Client: The target is an HNH endonuclease from Aeromicrobium.

Target sequence: MSTTSRFSEETRAVILARAGYCCELCGRSSRIWSGWSVHHRRPARMGGDRRPETRGAANGVLLCGSGVDGCHGWIESHPAEARGKGLILRRDEIPAEVVVELKRGAVLLDDRGGFELAA

Starting minibinder: QENFYYEDMSEFYQALHRLVIENPGLSEEELRRLFDSFVDMAMEGGFFSPDESGMSAEELRSIFQDMFDVLIRLRERQ

The predicted pose of the binder on its target:
């Protein structure tokens, strides 16, 4: 991930707080896992992605594990299912406008640390 | 139920987020007093059980404080 597409430390903190420091897909507390990752729902292209929503809180999901284990590893090995849950977005999708299926339910995330249940 | 901690934490965060972000007329000092009262109620009333969460009361208070600090900083950027 290029530096232009990284979540700022402040945005990472917002995502962690929104998650209650638990994996947003399975609900496991971060105190149980040794590894955590903030997953980009809309991945950056090679060379980065300068659109501001790429670095917004609505594009991030706190997941246990890494690209090879935990819920983050599950996403990497099950891309079609993850896309169906809104965890992997197309390049033209805006994260705050696409429902994501999380442990708390199907929600719309916003860039100010909020979320709203989608009917 | 294995996810009681997560659900309670999610509800607490949502209430705190609404308090801090959706009340621009409240000062940070007023928000801090409300936050302290809310945390005291949650901890002293048994809202979050350390046995169910696997966390000590001190750890839970630290997490709630971190949430508040994050939301206050977010609010200040407006």
């Amino acid at each position: 991930m290029s530096t232009t597409s990284r979540f700022s430390e402040e945005t990472r903190a917002v995502i962690l707080a929104r998650a209650g420091y638990c994996c947003e897909l399975c609900g496991r507390s971060s105190r149980i896992w040794s590894g955590w990752s903030v997953h980009h729902r809309r991945p950056a292209r090679m060379g980065g992605d300068r659109r501001p929503e790429t670095r917004g809180a609505a594009n991030g999901v706190l997941l246990c594990g890494s690209g090879v284990d935990g819920c983050h590893g599950w996403i990497e090995s099950h891309p079609a299912e993850a896309r169906g849950k809104g965890l992997i977005l197309r390049r033209d999708e805006i994260p705050a406008e696409v429902v994501v299926e999380l442990k708390r339910g199907a929600v719309l995330l916003d860039d100010r640390g909020g979320f709203e249940l989608a009917a | 139920q294995e996810n009681f901690y997560y659900e309670d934490m999610s509800e607490f965060y949502q209430a705190l987020h609404r308090l801090v972000i959706e009340n621009p007329g409240l000062s940070e000092e007023e928000l801090r007093r409300l936050f302290d009262s809310f945390v005291d109620m949650a901890m002293e009333g048994g809202f979050f059980s350390p046995d169910e969460s696997g966390m000590s009361a001190e750890e839970l208070r630290s997490i709630f404080q971190d949430m508040f600090d994050v939301l206050i900083r977010l609010r200040e950027r407006q």

Consultant: Every structure and outcome here comes from a computer prediction, and none from a laboratory measurement.

Client: The first trial is E2Q/M55L. The binder's Glu2 has no steady contact with the target, while Met55, in a loop, rests against target Arg31. What happens?

Consultant: The pair is predicted to strengthen binding and becomes the running best. Gln2 remains unengaged, and Leu55 still meets target Arg31. Leucine may fit the arginine's hydrocarbon stem better, but the contacts don't explain the gain, and neither mutation is tested alone.

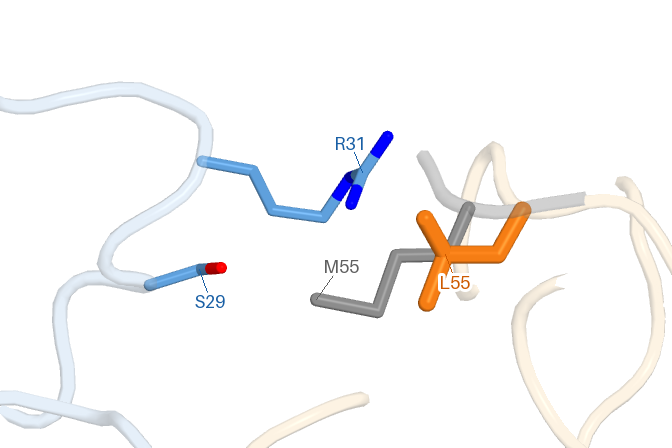
M55L beside target Ser29 and Arg31, with the old side chain gray, the new one orange and target residues blue. Each close-up shows one of several predicted models, with close polar atoms joined by dashes; the text follows the consensus of the predictions, so the two can differ.

Client: What about I21H/E59Q? Ile21 in the binder's helix 1 grazes target Arg112, and Glu59 in helix 3 forms a salt bridge with target Arg31.

Consultant: That is a far poorer predicted binder, so both mutations are dropped. His21 still only grazes the target, while Gln59 has no lasting partner. Removing the negative charge opposite target Arg31 is a plausible cause, though His21 may contribute.

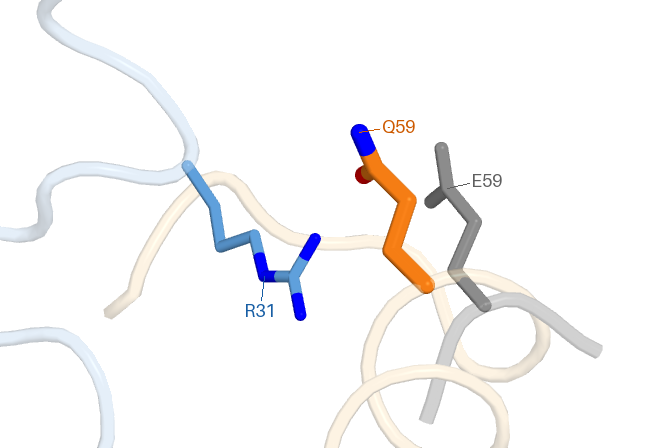
E59Q near target Arg31.

Client: In L55S/V70A, Leu55 starts against target Arg31, and Val70 in helix 3 against Ala13, Val14 and Ala17 of a target helix. How do smaller side chains fare?

Consultant: They are predicted to weaken binding greatly, and the running best stands. Ser55 hydrogen-bonds to target Arg31, and Ala70 keeps target Ala13 and Val14 but loses Ala17. The binder also shifts, and its Tyr13 leaves target Phe115. Less nonpolar bulk probably seats it less securely.

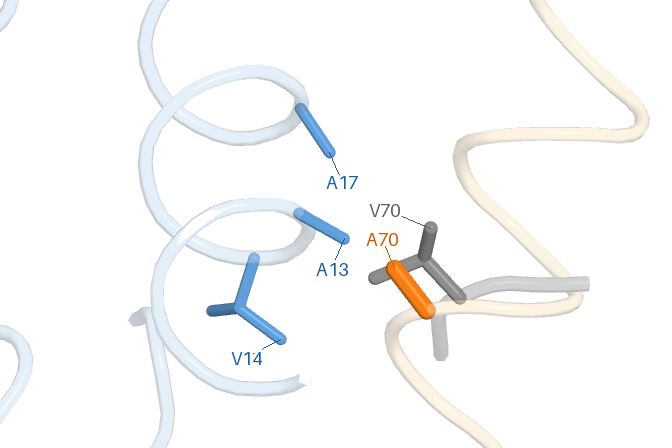
V70A opposite target Ala13, Val14 and Ala17.

Client: And S10W/Q14Y/V70S? In helix 1, Ser10 hydrogen-bonds to target Arg104 and Gln14 lies against target Phe115. Val70 covers target Ala13, Val14 and Ala17.

Consultant: This variant is a much poorer predicted binder and is set aside. It cannot be placed reliably on the target, so its contacts are unknown. Two large rings might crowd helix 1, and serine may be too small and polar for the patch under position 70.

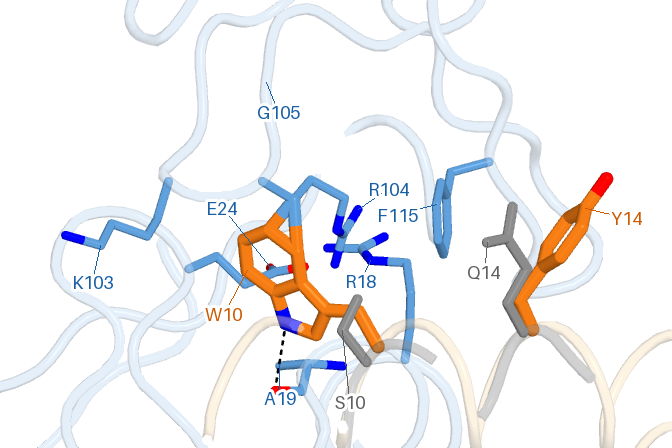
S10W and Q14Y, with target residues including Arg18, Arg104 and Phe115.

Client: Next is H17R/R77K. His17 in helix 1 hydrogen-bonds to the target backbone at Arg112 and Gly114 and lies over its Gly113 and Gly114. Arg77 in helix 3 touches target Glu10 and forms a salt bridge with it.

Consultant: The result is a better predicted binder, and both mutations carry forward. Arg17 covers the same glycines and bonds to the target backbone at Arg112 and Gly113, while Lys77 preserves the contacts with target Glu10. Arginine's reach and hydrogen-bond donors may suit that loop despite the like charge of target Arg112 nearby, but Lys77 could share the credit.

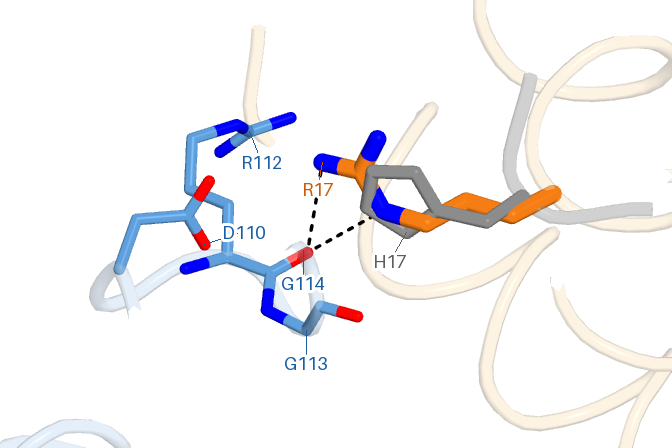
H17R beside target Asp110, Arg112, Gly113 and Gly114.

Client: What does Y6F/E29A/E76R do? Tyr6 in helix 1 sits against target Cys22, Gly27, Lys103 and Arg104, hydrogen-bonding to that arginine. Glu29 in helix 2 and Glu76 in helix 3 have no regular target partners.

Consultant: Predicted binding is about the same, so the running best stays. Phe6 keeps all those neighbors without the hydrogen bond, and Ala29 and Arg76 remain unengaged. This suggests the ring matters more than its hydroxyl.

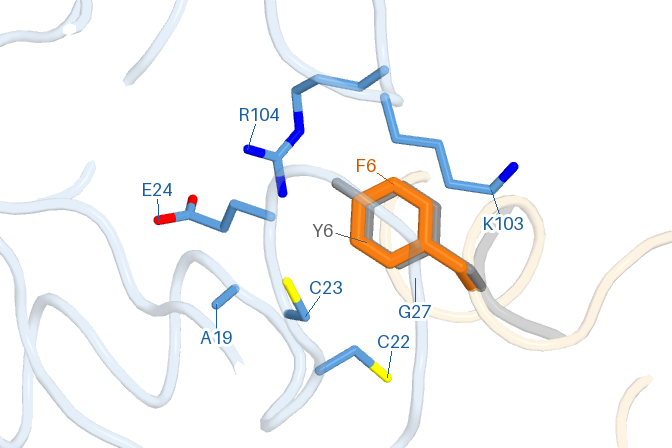
Y6F among target residues including Cys22, Gly27, Lys103 and Arg104.

Client: How about L19E/D66P/L74V? Leu19 in helix 1 makes no steady target contact. In helix 3, Asp66 forms a salt bridge with target Arg31, and Leu74 touches target Val14 and Arg112, with a backbone hydrogen bond to the latter.

Consultant: Together they are predicted to weaken binding sharply, and none is kept. No trustworthy bound arrangement emerges. Proline removes the charge and tends to disrupt helices, making it a natural suspect, though Glu19 could disturb the fold and Val74 has less reach.

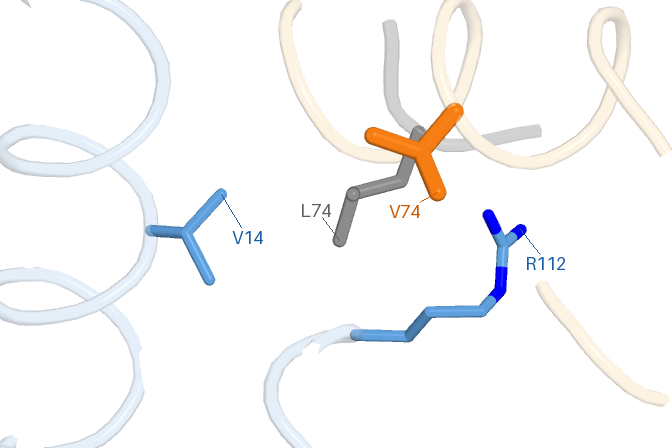
L74V near target Val14 and Arg112, with the variant laid onto the earlier design's pose.

Client: Then Y5L/E7L/R75L. In helix 1, Tyr5 contacts target Cys22 and Ser29, and Glu7 brushes target Lys103. Arg75 in helix 3 just reaches target Arg112.

Consultant: This is a poorer predicted binder and is not adopted. None of the new leucines holds a target contact, and binder Tyr6 loses target Cys22, Gly27 and Lys103. Binder Ser10 and Gln14 gain hydrogen bonds to the target backbone at Arg18 and Gly113, respectively, and binder Arg17 gains a salt bridge with target Asp110. These apparently cannot offset the packing lost early in helix 1.

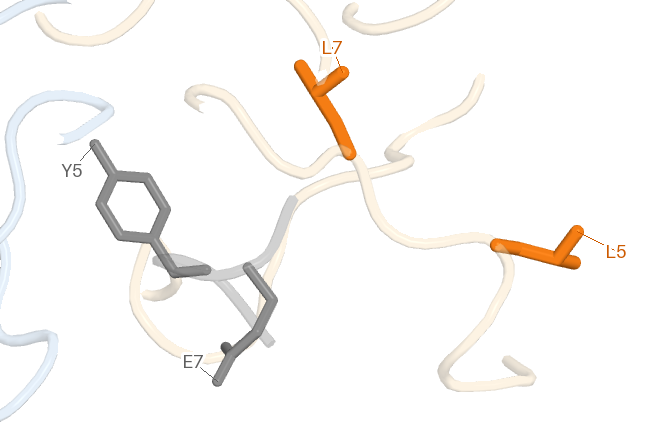
Y5L and E7L, with the old binder laid onto the new pose and no target residue close enough to draw.

Client: What follows from Y6L/Y13V/I63Y? Tyr6 contacts target Cys22, Gly27, Lys103 and Arg104. Tyr13, also in helix 1, meets target Ala17, Arg18, Gly113 and Phe115 and hydrogen-bonds to that glycine's backbone. Ile63 in helix 3 touches target Tyr21 and Arg31.

Consultant: A far poorer predicted binder, which leaves the running best in place. Its position on the target is too uncertain to assign contacts. Replacing two well-surrounded rings probably leaves gaps, while tyrosine at 63 may be too bulky.

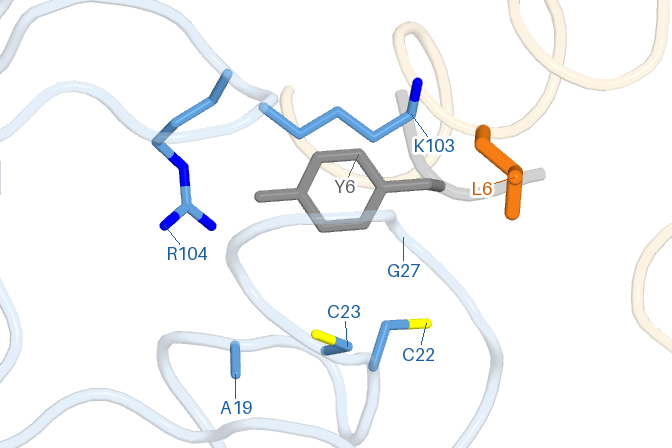
Y6L near target Cys22, Gly27, Lys103 and Arg104, with the variant laid onto the earlier design's pose.

Client: And Y5K/R17L? Tyr5 rests on target Cys22 and Ser29. Arg17 lies over target Gly113 and Gly114 and bonds to that loop's backbone.

Consultant: These mutations are predicted to weaken binding substantially and are discarded. Lys5 has no stable partner, and Leu17 only skims target Gly114. Binder Tyr13 loses target Phe115, while binder Met67 trades target Tyr21 for Ala17. Leucine's side chain cannot form hydrogen bonds, so helix 1 may loosen there as well as where the ring is removed.

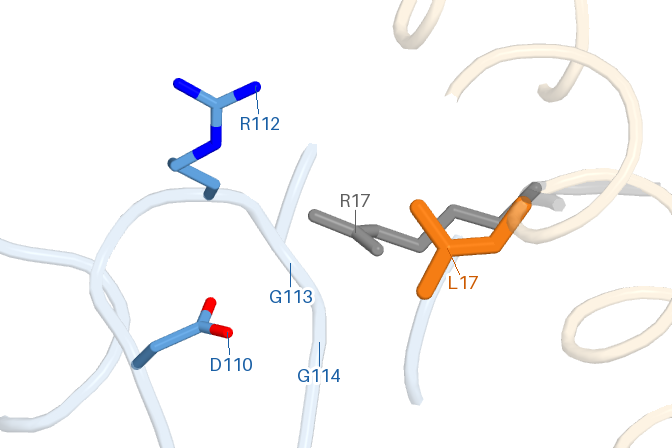
R17L beside target Asp110, Arg112, Gly113 and Gly114.

Client: Consider L55T/M67R/K77Y. Leu55 leans on target Arg31, Met67 in helix 3 contacts target Gly20 and Tyr21, and Lys77 pairs with target Glu10.

Consultant: It is a much poorer predicted binder, with no dependable placement, and nothing carries forward. Arg67 may bring charge into a spot suited to nonpolar packing, and Tyr77 cannot maintain a salt bridge. Their effects can't be separated from that of Thr55.

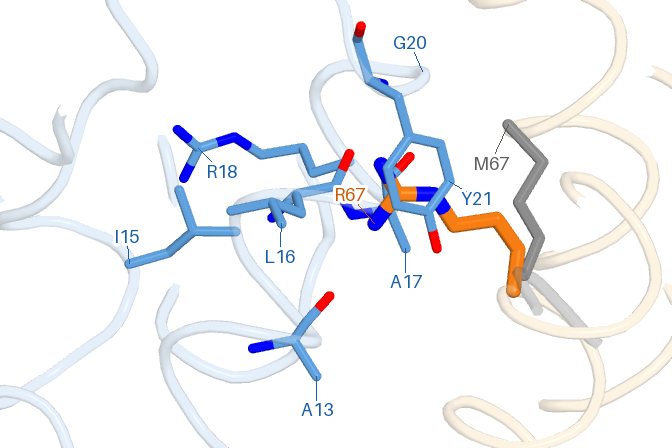
M67R near target Ala17, Gly20 and Tyr21, with the variant laid onto the earlier design's pose.

Client: What about D8N/L60I/M67I? Asp8 in helix 1 and Leu60 in helix 3 lack steady target contacts, while Met67 touches target Gly20 and Tyr21.

Consultant: The combination is predicted to strengthen binding and becomes the running best. Asn8 and Ile60 stay unengaged, and Ile67 sits against target Ala17 and Tyr21. Binder Gln14 gains a hydrogen bond to the backbone of target Phe115, and binder Asp66 now touches target Tyr21. Branched isoleucine may settle helix 3 more snugly, although the other mutations could help indirectly.

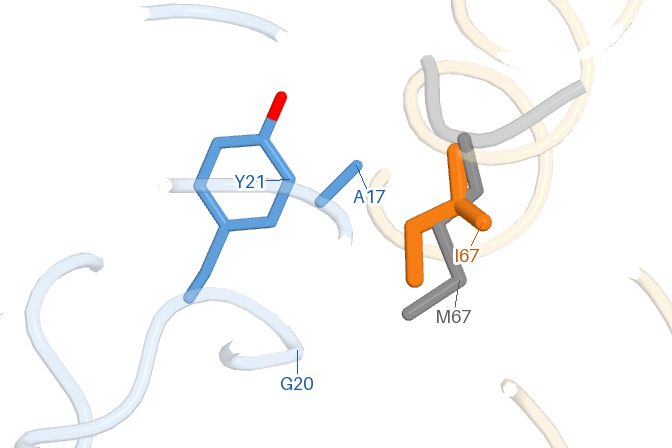
M67I beside target Ala17, Gly20 and Tyr21.

Client: Next comes Y6F/D66P/L74V. Tyr6 touches target Cys22, Gly27, Lys103 and Arg104. Asp66 meets target Tyr21 and pairs with target Arg31, and Leu74 contacts target Val14 and Arg112.

Consultant: This set is predicted to weaken binding severely and is not retained. No reliable complex emerges. Since Y6F appears tolerated in an earlier trial, suspicion falls on D66P/L74V, shared by two large losses. Proline may distort helix 3, but it is not tested apart from Val74.

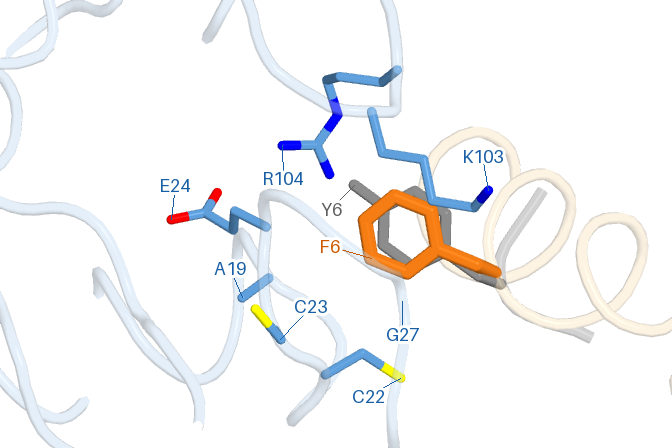
Y6F near target Cys22, Gly27, Lys103 and Arg104, with the variant laid onto the earlier design's pose.

Client: How does Y6F/V70T compare? Tyr6 has those same neighbors, and Val70 covers target Ala13, Val14 and Ala17.

Consultant: Predicted binding is essentially unchanged, and the running best remains. Both new residues keep their predecessors' contacts, though binder Leu74 loses target Val14. Threonine shares valine's branched shape, which may explain why it is tolerated, whereas the smaller alanine and serine appear in much poorer variants.

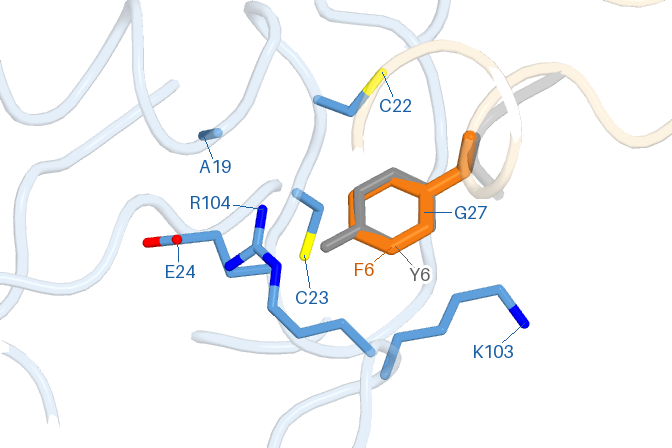
Y6F with surrounding target residues, including Cys22, Gly27, Lys103 and Arg104.

Client: And Y5G/Y6Q/I63L? Both tyrosines touch target Cys22, with Tyr6 also reaching target Gly27, Lys103 and Arg104. Ile63 lies against target Tyr21 and Arg31.

Consultant: That gives a far poorer predicted binder, so it is dropped. Its bound position is unresolved. Losing both rings likely strips away packing, and glycine may fray helix 1. The part played by Leu63 is unknown.

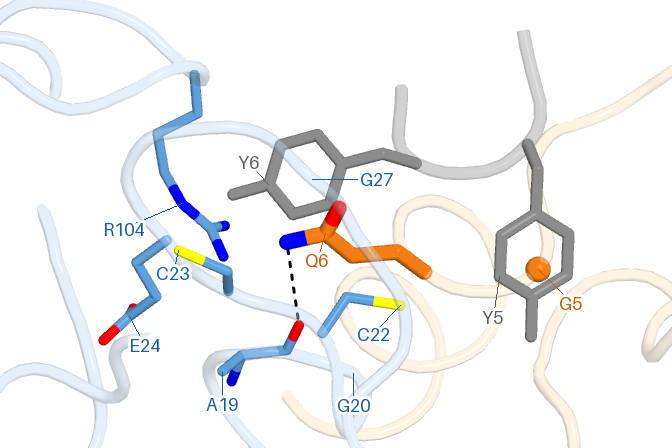
Y6Q and Y5G, with target residues including Cys22, Gly27 and Arg104.

Client: What happens with M9H/Q14W? In helix 1, Met9 rests on target Gly20, while Gln14 touches target Phe115 and hydrogen-bonds to its backbone.

Consultant: The pair is predicted to weaken binding and is not kept. His9 and Trp14 retain those partners, but the hydrogen bond disappears. Binder Tyr5 gains one to the backbone of target Gly20, while binder Tyr6 loses target Arg104. The new rings may nudge helix 1 out of its closer fit.

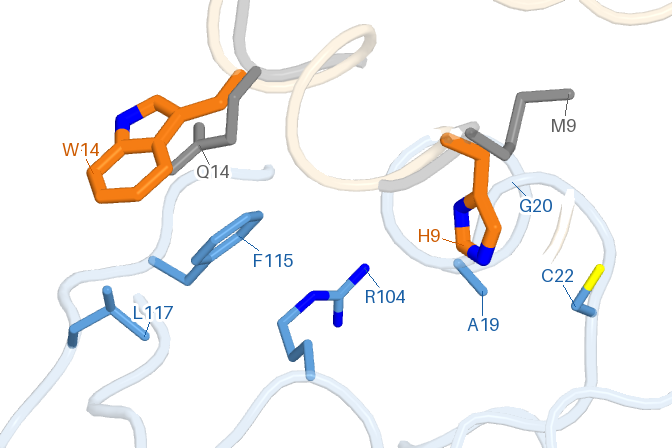
M9H and Q14W, with target residues including Gly20, Arg104 and Phe115.

Client: Which design is best overall?

Consultant: The one carrying E2Q/D8N/H17R/M55L/L60I/M67I/R77K, a far better predicted binder than the start.

Its sequence: QQNFYYENMSEFYQALRRLVIENPGLSEEELRRLFDSFVDMAMEGGFFSPDESGLSAEEIRSIFQDIFDVLIRLREKQ

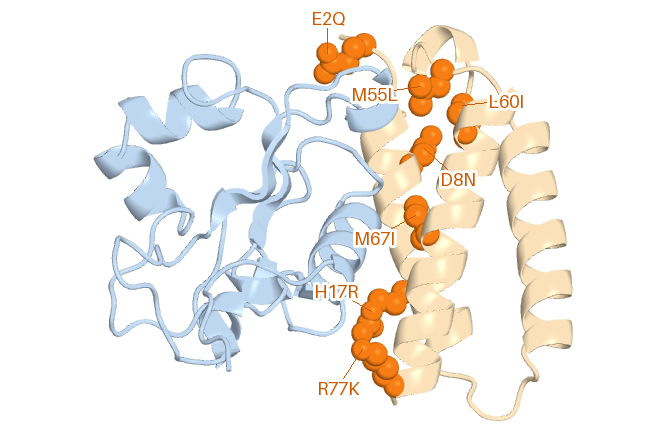
The whole final complex, with the target pale blue, the binder pale orange and side chains that differ from the start as orange spheres.

Client: So what does this target want from a binder?

Consultant: The predictions favor two helices sharing the interface, though grouped mutations make each position's preference an inference. On helix 1, they favor aromatic rings at 5 and 6 near target Cys22, with the hydroxyl at 6 dispensable, and tyrosine at 13 against target Ala17, Arg18 and Phe115. Hydrogen-bonding side chains complete that face: Ser10 for target Arg104, and Gln14 and Arg17 for the target backbone at Phe115 and Arg112.

On helix 3 and the loop before it, they favor branched nonpolar residues: Leu55 and Ile63 by target Arg31, Ile67 by target Ala17 and Tyr21, and Val70 and Leu74 by target Val14, with threonine tolerated at 70. They also favor acidic residues at 59 and 66 near target Arg31, and basic ones at 73 and 77 opposite target Glu10.

The predictions argue against removing the helix 1 rings, putting large aromatics at 10 or 14, or giving up those charge pairs. They likewise disfavor variants with leucine at 17, proline at 66, arginine at 67 or a very small side chain at 70.